# Fitting a minibinder to a Paenibacillus GAF domain

The target is a GAF domain-containing protein from Paenibacillus, and the starting design is a 71-residue minibinder.

Target sequence: MPAFIQIITGELEALCRATSSDFSALSFAPKHEPRIRWKYAFGNRSERYKQMVVKPGLGPGGLTLRTGKTTRWTDFPAARPGLPMECPLVASELLHAAAAVPITMRETVYGVLLIARRSAEAYADSDIDTLYQHVQTLQSLLEPTL

Starting design: MEIDYENLTDEELEEYLEAFLKEAEETGEYPDEDMFNWFNASSDAYHSTTDPDKKAKYYALHLRLVKLLRQ

All the structures and binding effects discussed here are computed, and none has been measured.

The binder's second helix lays Phe36 and Phe39 on the target around Pro88, while its Asn40 and Asp44 meet target Lys55. Binder Tyr30 and Asp32 engage target Arg48. From the third helix, Tyr59 touches target Pro84, and Leu69 and Arg70 settle near target Ala91.

Replacements are always in the binder, and the residues they touch belong to the target. Each mutant is compared with the parent sequence, meaning the best design so far.

## 1. Phe36 and Tyr46

Q: In helix 2, Phe36 rests on Gln51, Met52 and Pro88, while Tyr46 has no steady partner. Do tryptophan in place of Phe36 and valine in place of Tyr46 make this binder stickier?

A: No, it is predicted to be less sticky, and the parent sequence stays. No reliable bound arrangement emerges. Tryptophan may be too bulky for this site, though the valine could also be responsible.

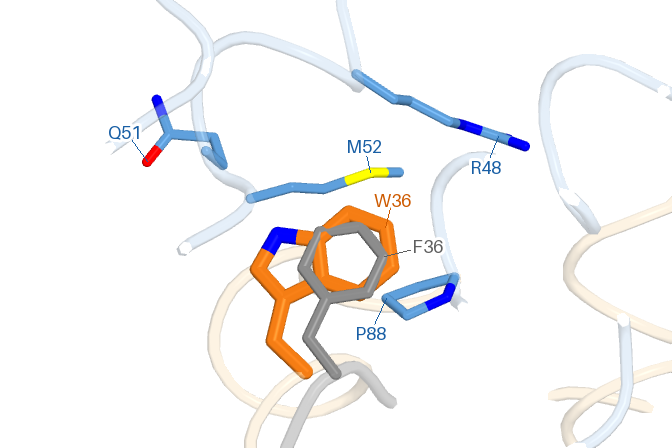
Tryptophan in place of Phe36 near Arg48, Gln51, Met52 and Pro88, with the old side chain gray, the new one orange and target residues blue. Throughout, dashed lines are the polar contacts of just the one model drawn; a bond that most other predictions lack is treated as absent in the text.

## 2. Asp32 and His47

Q: Also in helix 2, Asp32 forms a salt bridge with Arg48, and His47 grazes Leu83. Is the binder improved by asparagine in place of Asp32 and lysine in place of His47?

A: It appears so in the prediction, and this mutant becomes the parent sequence. Neutral Asn32 lies against Arg48, and Lys47 brushes Gly57 and Leu58. Binder Phe39 gains Leu58, the backbone of Leu69 hydrogen-bonds to Arg48, and Tyr59 leaves Pro84. The binder may be seating itself better overall, but neither replacement can be credited alone.

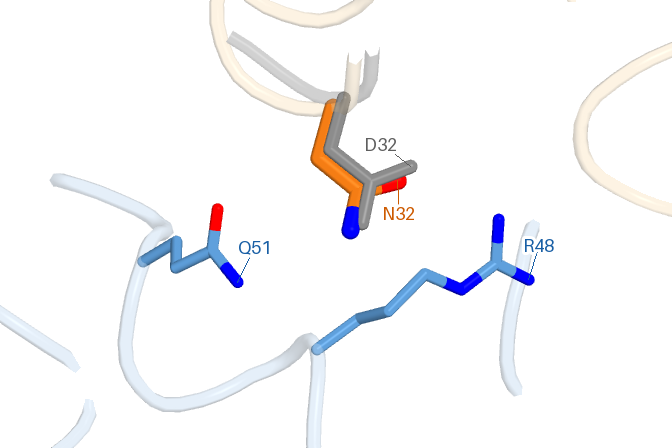
Asparagine in place of Asp32, beside target Arg48 and Gln51.

## 3. Asn32 and Asn40

Q: Helix 2 now sets Asn32 against Arg48 and Asn40 against Lys55. True or false: with threonine in place of Asn32 and arginine in place of Asn40, the mutant binds less tightly than the parent sequence.

A: True, it is predicted to bind far less tightly and is dropped. Its position on the target is uncertain. Arginine could repel the positive Lys55, and branched threonine often suits helices poorly.

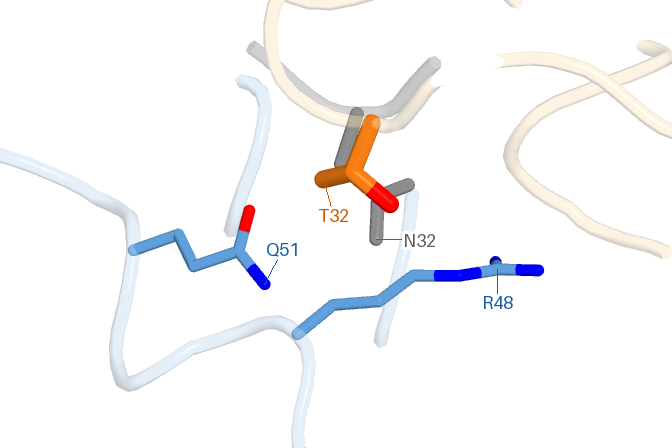
Threonine in place of Asn32, with target Arg48 and Gln51.

## 4. Tyr46 and Arg70

Q: Tyr46 in helix 2 now touches Gly82 and Leu83. Arg70 in helix 3 pairs with Glu86 and leans on Ala91 and Leu94. Do leucine in place of Tyr46 and histidine in place of Arg70 hurt or help?

A: They hurt predicted binding badly, so neither is kept. The model cannot dock this mutant convincingly. Histidine is shorter than arginine and mostly uncharged, so it probably cannot sustain the salt bridge.

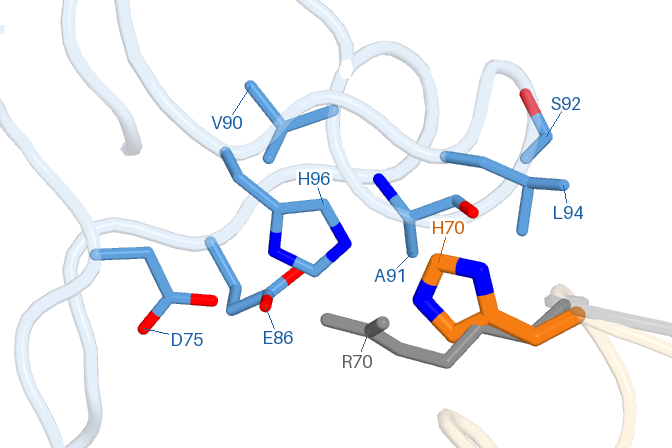
Histidine in place of Arg70, overlaid on the parent pose near target Glu86, Ala91, Leu94 and His96.

## 5. Asn32

Q: Asn32, in helix 2, lies against Arg48. Is serine in place of Asn32 affinity-enhancing, affinity-reducing or affinity-neutral?

A: Affinity-reducing, by prediction, so asparagine stays. Ser32 hydrogen-bonds to Gln51 but gives up Arg48. This single replacement suggests that reaching the arginine is worth more than the new hydrogen bond.

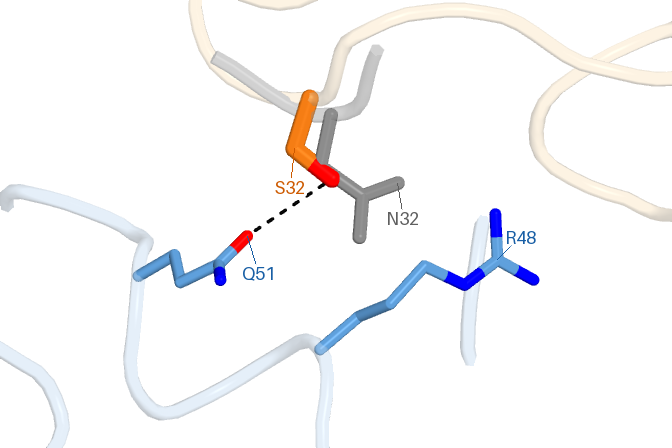
Serine in place of Asn32, near target Arg48 and Gln51.

## 6. Tyr46 and Arg70

Q: Tyr46 in helix 2 covers Gly82 and Leu83, and Arg70 in helix 3 meets Glu86, Ala91 and Leu94. With leucine in place of Tyr46 and phenylalanine in place of Arg70, is the effect on affinity positive, negative or null?

A: Strongly negative in the model, and the parent sequence stands. No trustworthy complex forms. Phenylalanine cannot pair with Glu86, but this mutant shares Leu46 with mutant 4, so the leucine could explain both results.

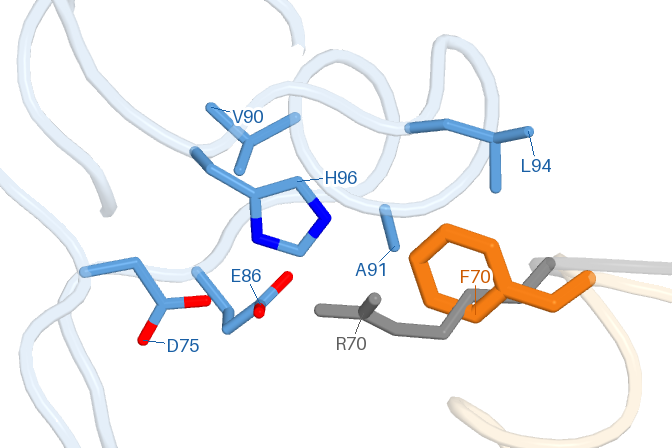
Phenylalanine in place of Arg70, overlaid on the parent pose near target Glu86, Ala91 and Leu94.

## 7. Tyr30 and Phe39

Q: Tyr30, in a loop, hydrogen-bonds to Arg48. Phe39 in helix 2 sits among Leu58, Glu86, Cys87 and Pro88. Do arginine in place of Tyr30 and threonine in place of Phe39 make the binder stickier?

A: No, it is computed to be much less sticky, and both are discarded. The binding geometry is unresolved. Arg30 would bring like charges together, and threonine probably leaves much of the ring's space empty.

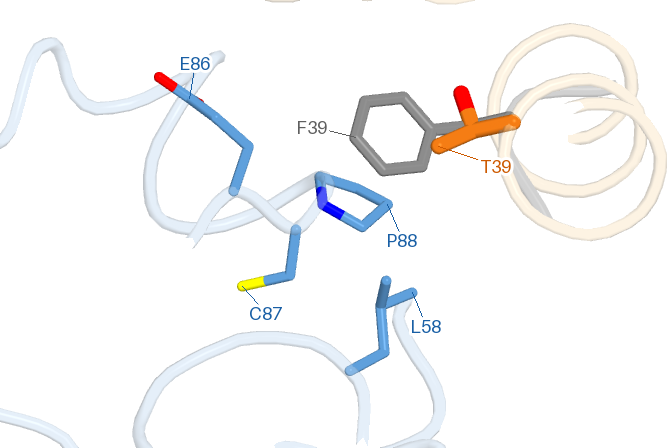
Threonine in place of Phe39, overlaid on the parent pose with target Leu58, Glu86, Cys87 and Pro88.

## 8. Leu69

Q: Leu69 in helix 3 nestles against Pro88, Ala91 and Ser92, its backbone bonded to Arg48. Is the binder improved by glutamate in place of Leu69?

A: It appears not; predicted binding worsens sharply, and leucine stays. The mutant finds no dependable fit. Burying a charge against this largely nonpolar patch is likely costly, even with Arg48 nearby.

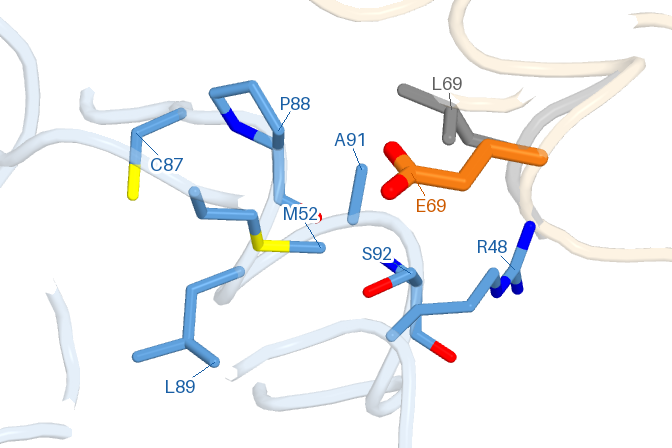
Glutamate in place of Leu69, overlaid on the parent pose near target Arg48, Pro88, Ala91 and Ser92.

## 9. Thr27 and Asp44

Q: Thr27 in helix 1 has no regular partner, while Asp44 in helix 2 forms a salt bridge with Lys55. True or false: arginine in place of Thr27 and glutamine in place of Asp44 loosen binding.

A: True, according to the prediction, and neither carries forward. Neither new residue holds the target. Binder Phe39 trades Leu58 for Met85, His62 bonds to the Met85 backbone and Lys47 pairs with Glu86, while Asn32 loses Arg48 and Leu69 loses Ala91. Without its bridge to Lys55, the binder may slide.

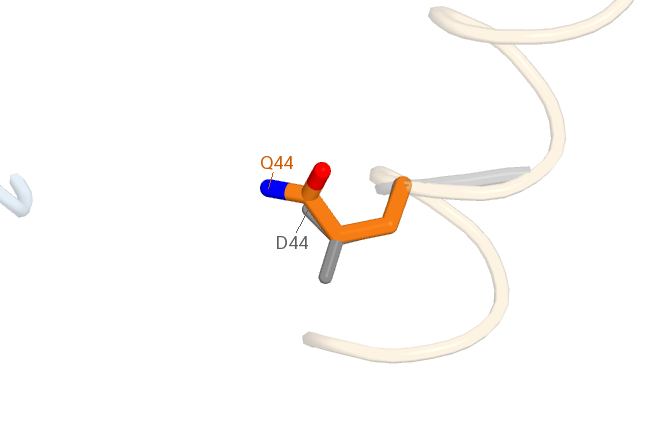
Glutamine in place of Asp44, with the old binder overlaid on the new pose and no target residue near enough to draw.

## 10. Phe39 and His62

Q: Phe39 in helix 2 contacts Leu58 and the stretch from Glu86 to Pro88, and His62 in helix 3 touches Leu83. Do leucine in place of Phe39 and valine in place of His62 hurt or help?

A: They hurt greatly in the calculation and are set aside. No credible placement is found. Leucine may lack the flat surface that the ring provides, although valine's share is unknown.

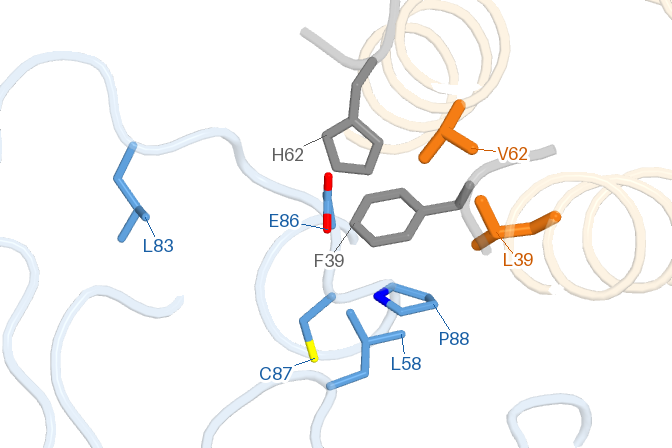
Leucine in place of Phe39 and valine in place of His62, with target Leu58, Leu83, Glu86, Cys87 and Pro88.

## 11. Val66 and Leu69

Q: In helix 3, Val66 skims Glu86 and Ala91, and Leu69 meets Arg48, Pro88, Ala91 and Ser92. Is threonine in place of both affinity-enhancing, affinity-reducing or affinity-neutral?

A: Severely affinity-reducing, as modelled, so the parent sequence remains. The complex is poorly defined. As with glutamate at position 69, added polarity may spoil a nonpolar contact, though here two positions change.

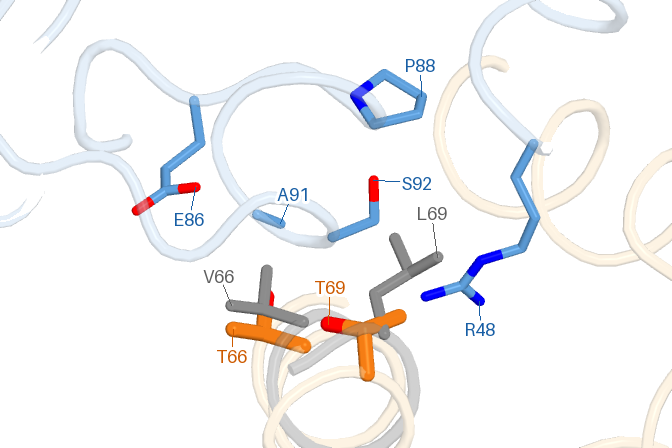
Threonine in place of Val66 and Leu69, overlaid on the parent pose near target Arg48, Glu86, Pro88, Ala91 and Ser92.

## 12. Asp44

Q: Asp44 links helix 2 to Lys55 through opposite charges. Is the effect of alanine in place of Asp44 positive, negative or null?

A: Negative for predicted affinity, and aspartate is retained. Ala44 makes no lasting contact. Binder Phe39 and Val66 pick up Met85, but Phe39 loses Leu58, and Arg70 loses Glu86 and Ala91. Since only one residue changes, the salt bridge probably helps position the wider interface.

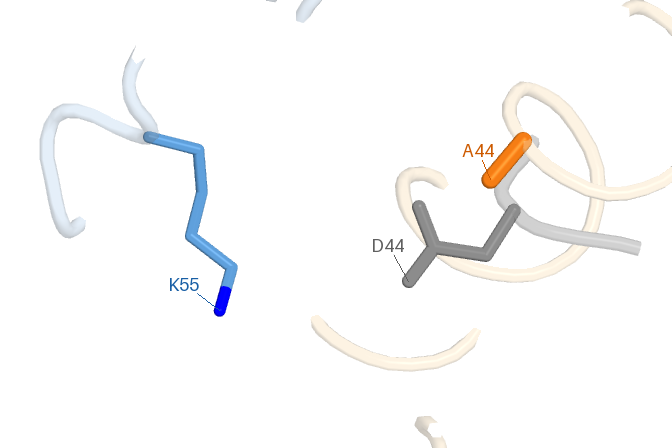
Alanine in place of Asp44, beside target Lys55.

## 13. Asp44 and Tyr46

Q: In helix 2, Asp44 pairs with Lys55, and Tyr46 lies on Gly82 and Leu83. Do valine in place of Asp44 and histidine in place of Tyr46 make the binder stickier?

A: No, it is expected to be less sticky and is not kept. Val44 has no stable partner, His46 holds only Leu83, and binder Phe39 again loses Leu58. That loss accompanies all three uncharged replacements of Asp44, pointing to the missing salt bridge.

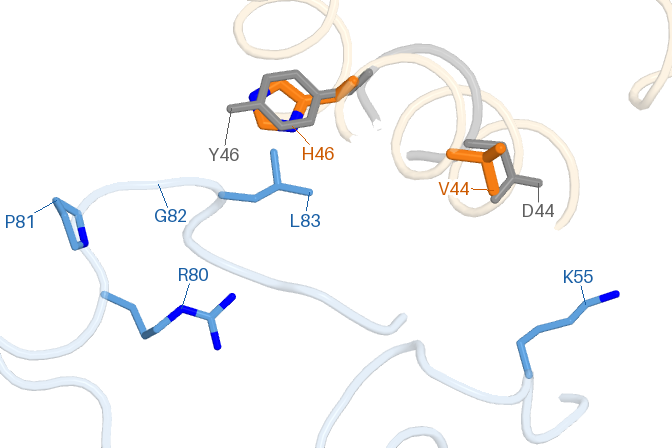
Valine in place of Asp44 and histidine in place of Tyr46, with target Lys55 and Arg80 through Leu83.

## 14. Phe39 and Lys47

Q: In helix 2, Phe39 touches Leu58, Glu86, Cys87 and Pro88, while Lys47 lightly meets Gly57 and Leu58. Is the binder improved by tyrosine in place of Phe39 and glutamine in place of Lys47?

A: It appears not; modelled binding worsens, and the parent sequence stays. Tyr39 hydrogen-bonds to the backbones of Glu86 and Cys87 but leaves Leu58, and Gln47 loses touch. Binder Tyr46 gains Met85 and a backbone bond to Gly82, Tyr59 moves from Leu83 to Pro81, and His62 also releases Leu83. The new bonds may not repay the lost packing on two leucines.

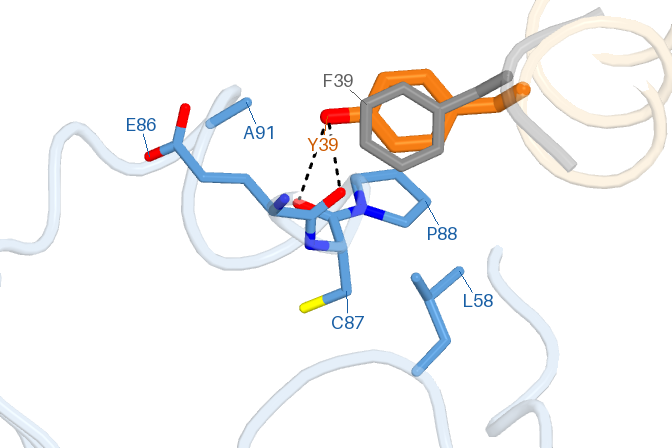
Tyrosine in place of Phe39, among target Leu58, Glu86, Cys87, Pro88 and Ala91.

## 15. His62

Q: His62 in helix 3 rests on Leu83. True or false: with alanine in place of His62, the mutant binds less tightly than the parent sequence.

A: False; it is predicted to bind more tightly and becomes the parent sequence. Ala62 still touches Leu83, and binder Val66 now settles on Glu86. A small, helix-friendly side chain may let this helix approach more closely.

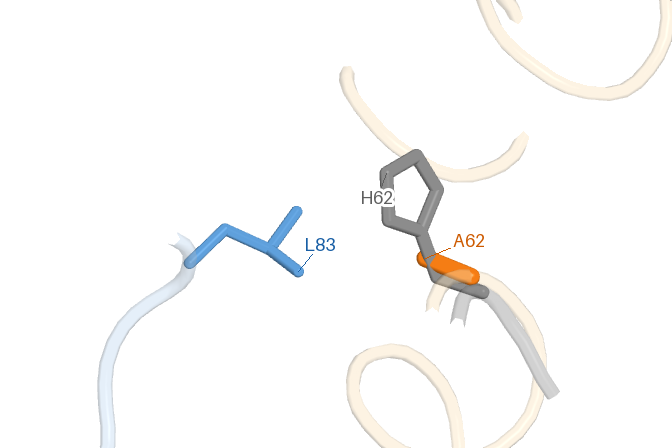
Alanine in place of His62, next to target Leu83.

## 16. Phe36 and Tyr59

Q: Phe36 in helix 2 covers Gln51, Met52 and Pro88, and Tyr59 in helix 3 leans on Leu83. Do leucine in place of Phe36 and alanine in place of Tyr59 hurt or help?

A: They hurt computed binding heavily, and both are dropped. The model settles on no clear arrangement. With the tryptophan mutant, this hints that position 36 fits phenylalanine closely, but both tests include a second replacement.

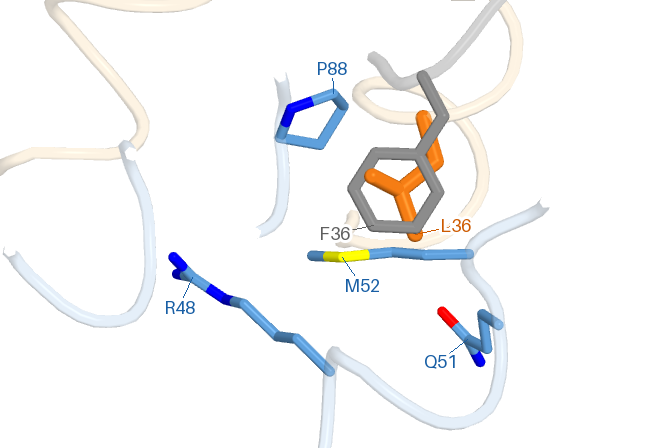
Leucine in place of Phe36, with target Arg48, Gln51, Met52 and Pro88.

## 17. Ser42 and Tyr59

Q: Ser42 in helix 2 has no consistent contact, and Tyr59 in helix 3 lies against Leu83. Are alanine in place of Ser42 and asparagine in place of Tyr59 affinity-enhancing, affinity-reducing or affinity-neutral?

A: Strongly affinity-enhancing, by prediction, and both are kept. Asn59 hydrogen-bonds to the Leu83 backbone, and Ala42 grazes that residue. Binder Ser43 gains Leu58, Leu63 gains Gly82 and Val66 gains Ala91, while Lys47 loses a bond to the Gly57 backbone. Together, the smaller side chains may let the target loop nestle closer.

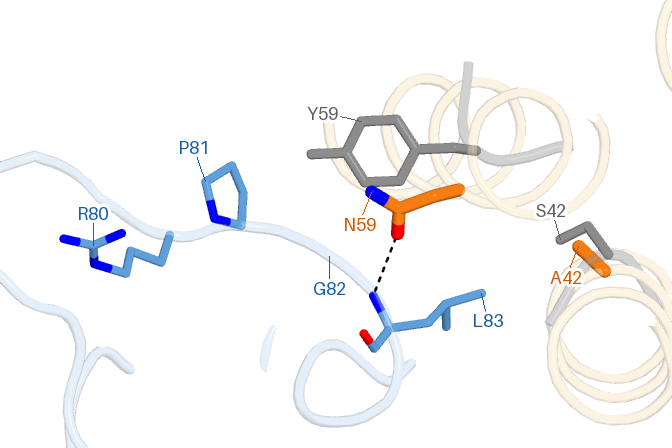
Asparagine in place of Tyr59 and alanine in place of Ser42, near target Arg80 through Leu83.

## What the target wants

The best design is mutant 17, carrying Asn32, Ala42, Lys47, Asn59 and Ala62. Its predicted binding is far better than the starting design's, and its interface is modelled with confidence.

Final design: MEIDYENLTDEELEEYLEAFLKEAEETGEYPNEDMFNWFNAASDAYKSTTDPDKKAKYNALALRLVKLLRQ

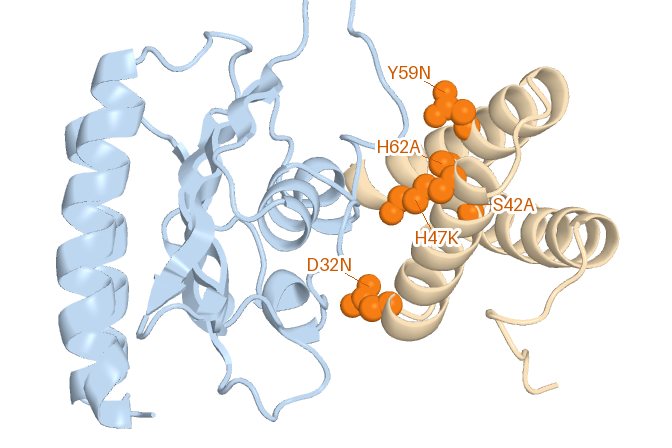
The final complex, with the target pale blue, the binder pale orange and side chains that differ from the start as orange spheres.

The predictions favor a nonpolar core of binder Phe36, Phe39 and Leu69 around target Pro88, with Phe39 also reaching Leu58. Around target Leu83, they favor alanine at binder position 62 and, tested only together, alanine at 42 and a backbone-bonding asparagine at 59, with Tyr46 retained.

At the edges, they favor a negative Asp44 facing target Lys55 and a long, positive Arg70 facing target Glu86. Binder Tyr30 and Asn32 meet target Arg48, and Lys47 ends up bonded to the target's Pro56 backbone.

The clearest things to avoid, each tested alone, are glutamate at binder position 69, alanine at 44 and serine at 32. Paired replacements also caution against altering either phenylalanine, removing Arg70, or placing arginine opposite target Arg48 or Lys55. In these models, a new hydrogen bond does not pay when it comes at the expense of established packing.